User: The target is NADH-quinone oxidoreductase subunit F from Eubacteriales, possibly just one domain of it, and the binder is a nanobody.

Target: MRVTICIGSACHLKGSREIIQQLQELVTEHGLSEKVDLNGSFCSGNCVNGVCVTVDDKLYSLKPDDTKEFFEKEILGRL

Starting nanobody: EVQLVESGGGVVQPGGSLRLSCVASRIIAKYSYMAWYRQTPGNQRDWLATISGEHFKVYADSVKGRFTVSRDNAKNTVYLQMNSLRPEDTALYYCRDEDGGYWGQGTLVTVSS

Structure prediction before any mutation:
């Protein structure tokens, strides 16, 4: 499973580093480090309402407070 | 003050592999952003790869699939595994602490037949 988080300057201001840290913690806590590839990319222009996150080509817009629910539904629930 | 020391550079044939190490003299925070850059004479330093924690990684398009960044926080060390090396990879390679703004002194990689 490939999870890509936007690291552009606009997404940095929207909390991408906080999202990235939370996802790393959750992946490690669930023992998914070998199944989930966390990687970054620069903005593709769709970061208006939040931080762009892609899971296996499906695009989402996240805020830091949404990260745990997103992980449970879209990462853990799709394994 | 954080000092970063790169090592592992050398002379290698095209298609060869090298592993660079970057050892920090003090604490690297677990989720700090550490990066590799390289520089050829007369040019700006080019960003290659960034790592946060042990699992979050970002690569420049020019090195995706050939270079792998990794990190051992217990050893305060960041690595760059370079495979399928080409003559154009010849450069001085630098480690950088992106959060602190510190640079290493660099380690020279020469890819030559």
């Amino acid at each position: 499973m490939r999870v890509t988080i936007c690291i552009g300057s606009a997404c940095h201001l929207k909390g991408s580093r906080e999202i990235i840290q939370q996802l790393q913690e959750l992946v490690t806590e669930h023992g998914l480090s070998e199944k989930v590839d966390l990687n970054g990319s620069f903005c593709s222009g769709n970061c208006v309402n939040g931080v762009c996150v892609t899971v296996d080509d499906k695009l989402y817009s996240l805020k830091p407070d949404d990260t745990k629910e997103f992980f449970e539904k879209e990462i853990l629930g799709r394994l | 003050e954080v000092q970063l020391v790169e090592s592992g550079g050398g002379v290698v044939q095209p298609g060869g592999s090298l592993r660079l190490s970057c050892v920090a003299s003090r604490i690297i925070a677990k989720y700090s952003y550490m990066a590799w850059y390289r520089q050829t004479p007369g040019n700006q330093r080019d960003w290659l790869a960034t790592i946060s924690g042990e699992h979050f990684k970002v690569y420049a398009d020019s090195v995706k699939g050939r270079f792998t960044v990794s990190r051992d926080n217990a050893k305060n060390t960041v690595y760059l595994q370079m495979n399928s090396l080409r003559p154009e990879d010849t450069a001085l390679y630098y480690c950088r602490d992106e959060d602190g703004g510190y640079w290493g002194q660099g380690t020279l990689v020469t890819v030559s037949s």

Where is the site?

Advisor: It spans a target helix, including Arg17 and Gln24, and neighbouring strands and loops. The nanobody's CDR2 loop lays Phe56 between helix and strands, and Lys57 pairs its backbone with target Leu38 and Gly40. Numbering is sequential along each chain, without an antibody scheme. All structures and outcomes here are computed, and none is measured.

User: The starting design is our incumbent. What happens with Tyr31 to Asp plus Tyr33 to Gln, in CDR1?

Advisor: Tyr31 lies against target Gln21, Gln24 and Glu25, and Tyr33 against Arg17. The variant comes out far behind in the prediction, with no reliable pose. Losing both rings probably strips packing from the helix, though their effects cannot be separated here.

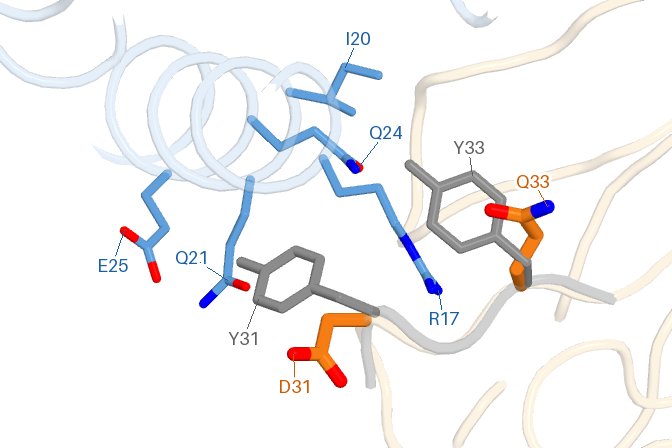
Tyr31 to Asp and Tyr33 to Gln, laid onto the earlier pose near target Arg17, Gln21, Gln24 and Glu25, with old side chains gray, new ones orange and target residues blue. Here and below, any dashes link polar atoms that lie close in one sampled model; some don't hold up in repeat predictions, and the text doesn't count them.

User: What about Ser52 to Arg, in CDR2?

Advisor: Ser52 makes a backbone hydrogen bond to target Gln24. Arginine comes out far behind, and its placement is uncertain. Such a long side chain may not fit beside the helix.

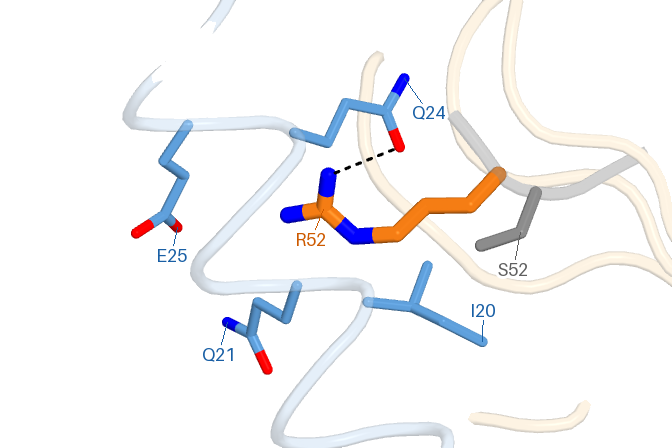
Ser52 to Arg, with target Ile20, Gln21, Gln24 and Glu25.

User: And Ser52 to Asn with Glu54 to Trp?

Advisor: Ser52 bonds to target Gln24, which Glu54 only grazes. The prediction puts this pair far behind, without a dependable pose. Added bulk at either position could crowd the loop.

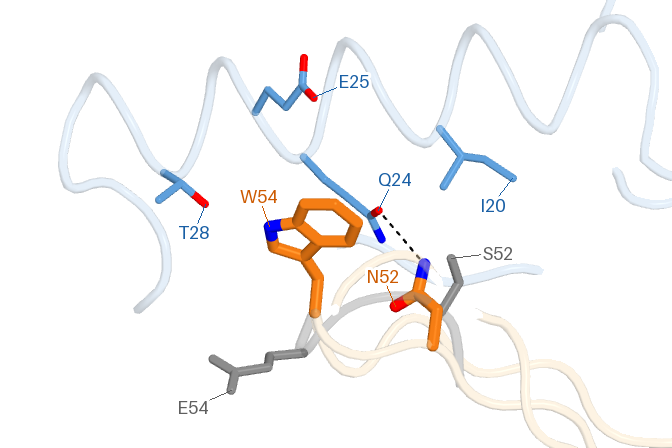
Ser52 to Asn and Glu54 to Trp, with target Ile20, Gln24 and Thr28.

User: How does Tyr31 to Phe with Phe56 to Ile fare?

Advisor: Tyr31 rests on the helix, while Phe56 nestles among target Ile5, Ile7, Ile20, Gln24, Leu38, Asn39 and Gly40. The variant falls far behind, and no convincing complex emerges. Isoleucine may underfill that largely hydrophobic patch, but the missing tyrosine hydroxyl could also matter.

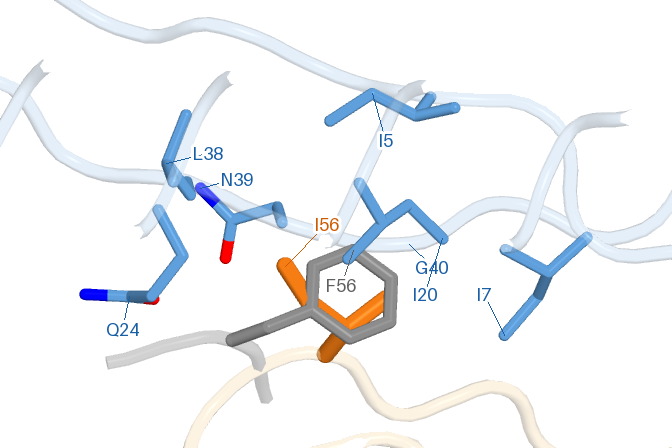
Phe56 to Ile, with target Ile5, Ile7, Ile20 and Leu38.

User: Tyr33 to Leu with His55 to Ser?

Advisor: Tyr33 touches target Arg17, and His55, in CDR2, hydrogen-bonds to target Ser33. Together the mutations come out behind. Leu33 still meets Arg17, Ser55 just brushes target Leu38, and framework Trp47 gains contact with target Ile7. The backbone bonds from Ser52 to target Gln24 and Lys57 to target Gly40 disappear, suggesting that CDR2 sits less snugly.

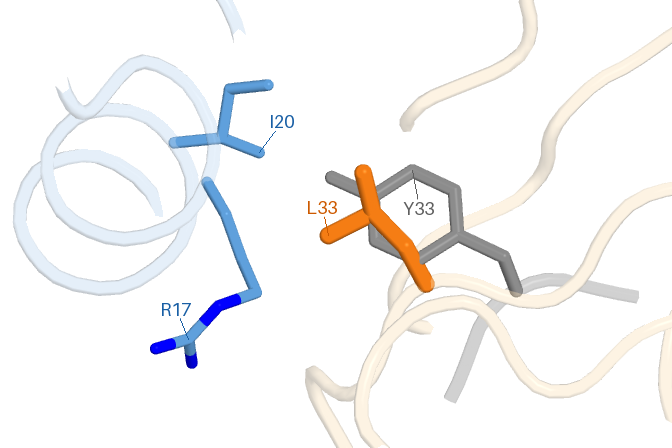
Tyr33 to Leu, with target Arg17 and Ile20.

User: What does Ser52 to Leu do?

Advisor: It replaces the small residue bonded to target Gln24, and lands far behind in the prediction. No pose is trustworthy. As with arginine, crowding is a plausible cause.

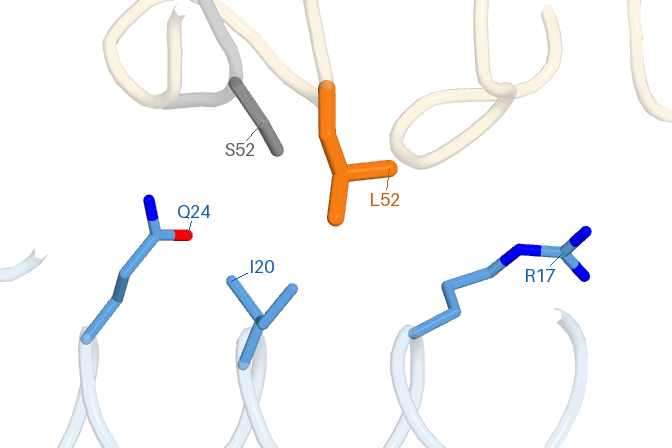
Ser52 to Leu, with target Arg17, Ile20 and Gln24.

User: And Ser52 to Gly?

Advisor: This removes the side chain beside target Gln24. It comes out behind, though less severely than leucine. The backbone bond survives, so the contacts do not explain the drop; glycine may make the loop too flexible.

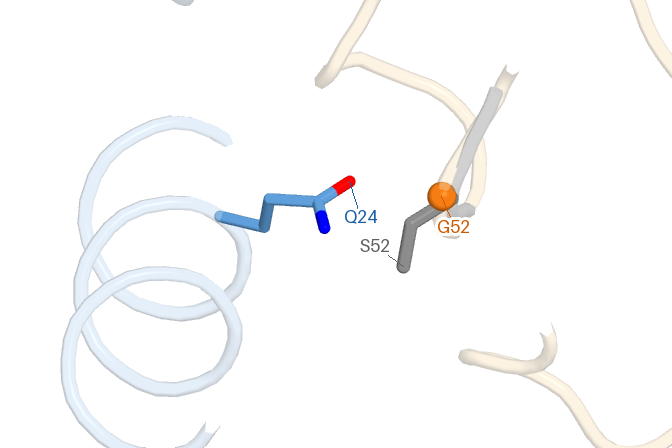
Ser52 to Gly, with target Gln24.

User: In CDR3, what about Asp99 to Glu?

Advisor: Asp99 forms a salt bridge with target Arg17. The variant comes out about level, so the incumbent stays. Glutamate keeps the bridge, suggesting that either acid can reach.

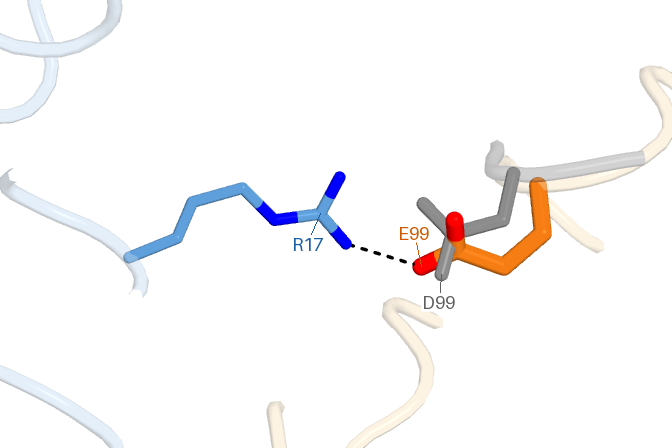
Asp99 to Glu, with target Arg17.

User: His55 to Val with Asp99 to Pro?

Advisor: His55 bonds to target Ser33, and Asp99 pairs with target Arg17. This combination finishes behind. Val55 leans on target Gln24, Pro99 makes no lasting contact, and Ser52 loses its backbone bond. The missing salt bridge may contribute, but neither mutation is isolated.

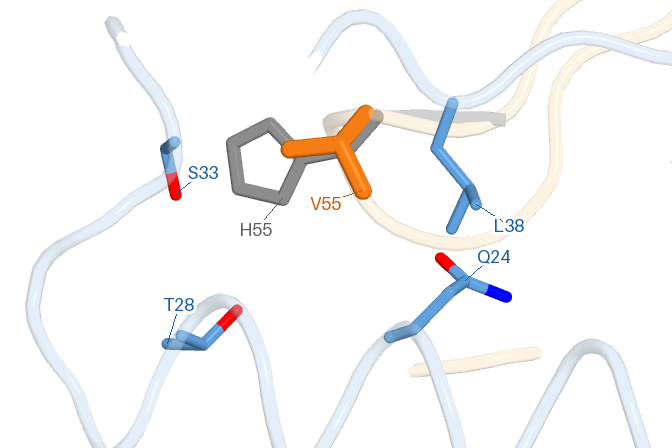
His55 to Val, with target Gln24, Thr28, Ser33 and Leu38.

User: How about Tyr33 to Gly?

Advisor: The ring against target Arg17 is removed. The prediction leaves this variant far behind, with no settled pose. Glycine presumably leaves a gap where tyrosine supported the arginine.

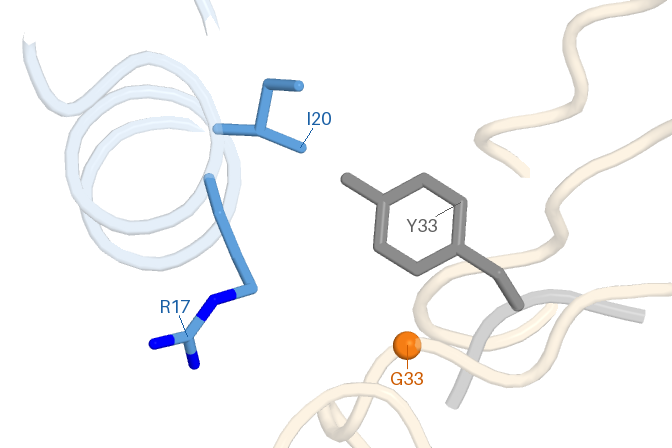
Tyr33 to Gly, with target Arg17 and Ile20.

User: And Tyr33 to Arg?

Advisor: Here the ring on target Arg17 gives way to a positive charge. It too comes out far behind and lacks a credible pose. Like charges may repel, adding to the loss of aromatic packing.

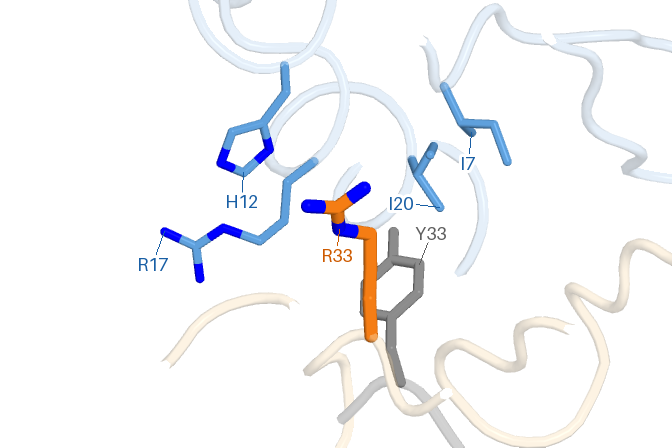
Tyr33 to Arg, with target Ile7, His12, Arg17 and Ile20.

User: What happens with Tyr31 to Gln?

Advisor: Tyr31 covers target Gln21, Gln24 and Glu25. Glutamine drops far behind, leaving the docking uncertain. A flexible amide probably cannot replace the broad face of tyrosine, even on this polar stretch.

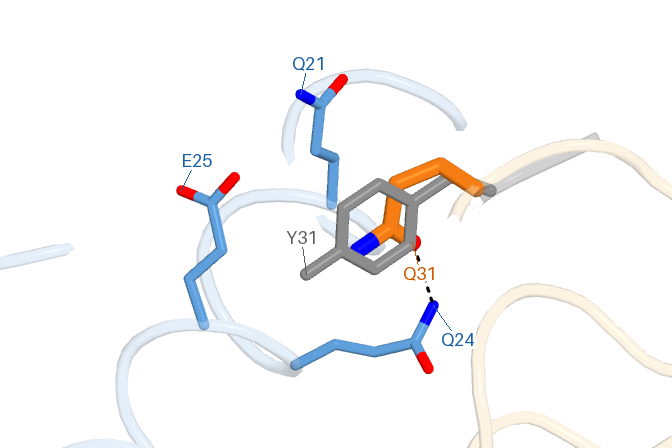
Tyr31 to Gln, with target Gln21, Gln24 and Glu25.

User: Asp99 to Leu?

Advisor: Asp99 supplies the counter-charge to target Arg17. With leucine, the design comes out far behind and has no reliable pose. A hydrocarbon side chain cannot form the salt bridge, which likely explains the loss.

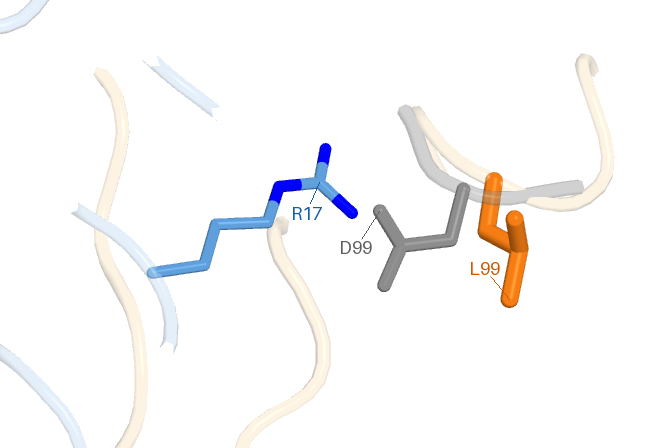
Asp99 to Leu, with target Arg17.

User: His55 to Leu?

Advisor: His55 hydrogen-bonds to target Ser33. Leucine comes out ahead in the prediction, and this variant becomes the incumbent. Leu55 packs against target Gln24, Val27 and Ser33 and makes a backbone hydrogen bond to Gln24. Nonpolar contact and closer seating on the helix seem to outweigh the lost bond.

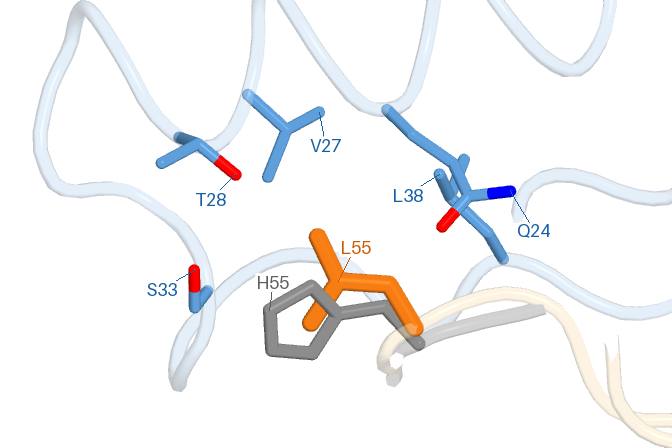
His55 to Leu, with target Gln24, Val27, Thr28, Ser33 and Leu38.

User: From there, Ser52 to Asn with Leu55 to Ile?

Advisor: Both original residues have backbone bonds to target Gln24, and Leu55 also touches target Val27 and Ser33. The pair comes out far behind the incumbent. Asn52 keeps its bond and adds another to Gln24. Ile55 contacts target Gln24, Val27 and Leu38 but loses the backbone bond. Branching near the backbone, or asparagine's bulk, may strain the loop; the contacts hardly explain so large a drop.

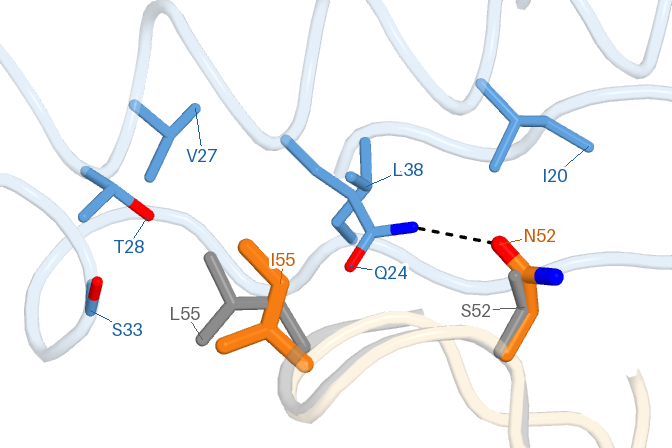
Ser52 to Asn and Leu55 to Ile, with target Gln24, Val27 and Leu38.

User: What about Gly53 to Ser with Leu55 to Thr?

Advisor: Gly53 skims target Gln24, while Leu55 sits against target Gln24, Val27 and Ser33. The prediction places this variant far behind, with no dependable pose. Threonine offers less nonpolar surface, and the turn may need glycine's flexibility; either could be responsible.

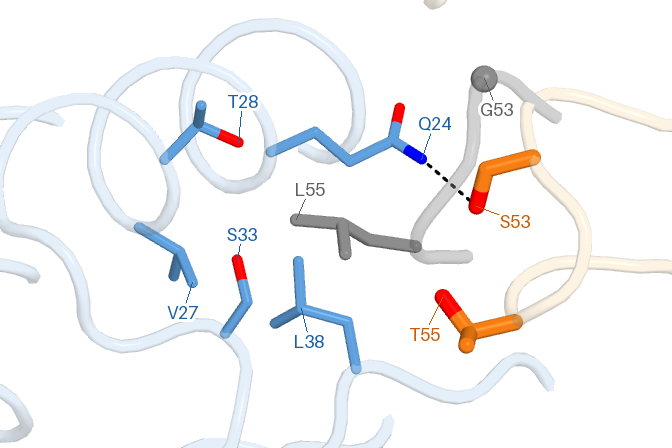
Gly53 to Ser and Leu55 to Thr, with target Gln24, Val27 and Ser33.

User: And Ile28 to Leu with Asp99 to Glu?

Advisor: Ile28, in CDR1, has no consistent target contact, and Asp99 pairs with target Arg17. This variant comes out ahead and becomes the incumbent. Leu28 also makes no steady contact, Glu99 keeps the salt bridge, and Ser52 gains another hydrogen bond to target Gln24. Glutamate alone was level in the starting design, so an indirect effect of Leu28 or of the combination is possible, but neither mutation can be credited alone.

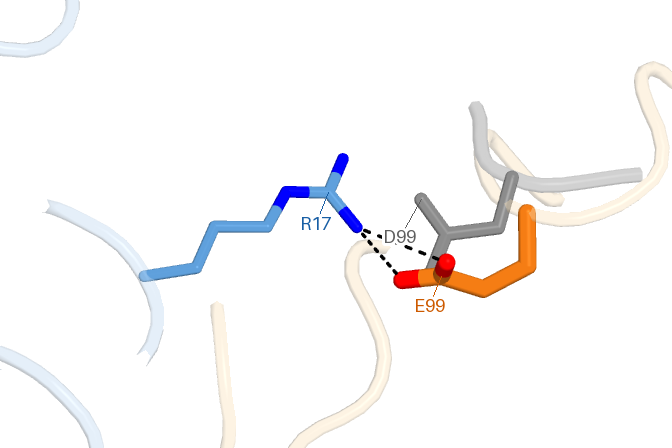
Asp99 to Glu, with target Arg17.

User: Which design is best overall?

Advisor: The one carrying Ile28 to Leu, His55 to Leu and Asp99 to Glu. It comes out far ahead of the start in the prediction, with a confidently modelled interface.

Its sequence: EVQLVESGGGVVQPGGSLRLSCVASRILAKYSYMAWYRQTPGNQRDWLATISGELFKVYADSVKGRFTVSRDNAKNTVYLQMNSLRPEDTALYYCRDEEGGYWGQGTLVTVSS

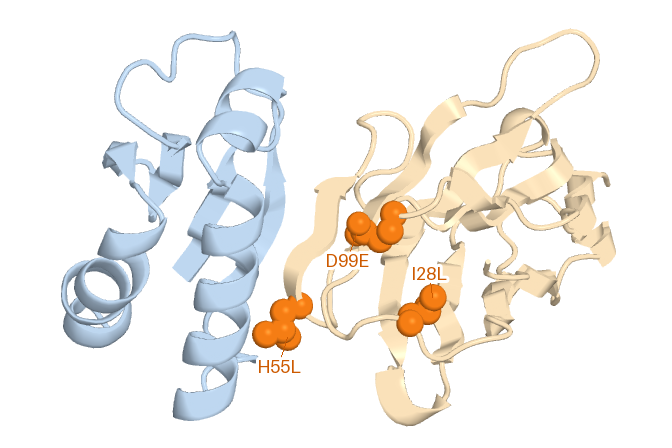
The whole final complex, with the target pale blue, the binder pale orange and side chains that differ from the start as orange spheres.

User: What does this target want from a binder?

Advisor: The predictions favor tyrosine at binder position 31 along the helix, tyrosine at 33 against target Arg17, and either acid at 99 to pair with that arginine. In CDR2, they favor serine at 52 and leucine at 55, both bonded to target Gln24, with the leucine also reaching target Val27.

Phe56 fills the hydrophobic patch, although its only replacement came alongside another mutation. Lys57's backbone pairing, Val58 on target Ile7 and Gly40, and Trp47 on target Phe42 persist but were never varied.

The predictions argue against bulk or glycine at binder position 52, losing either tyrosine, a positive charge at 33 and an uncharged residue at 99. Serine, valine, isoleucine and threonine at 55 also warrant caution, though each fell behind only as part of a pair.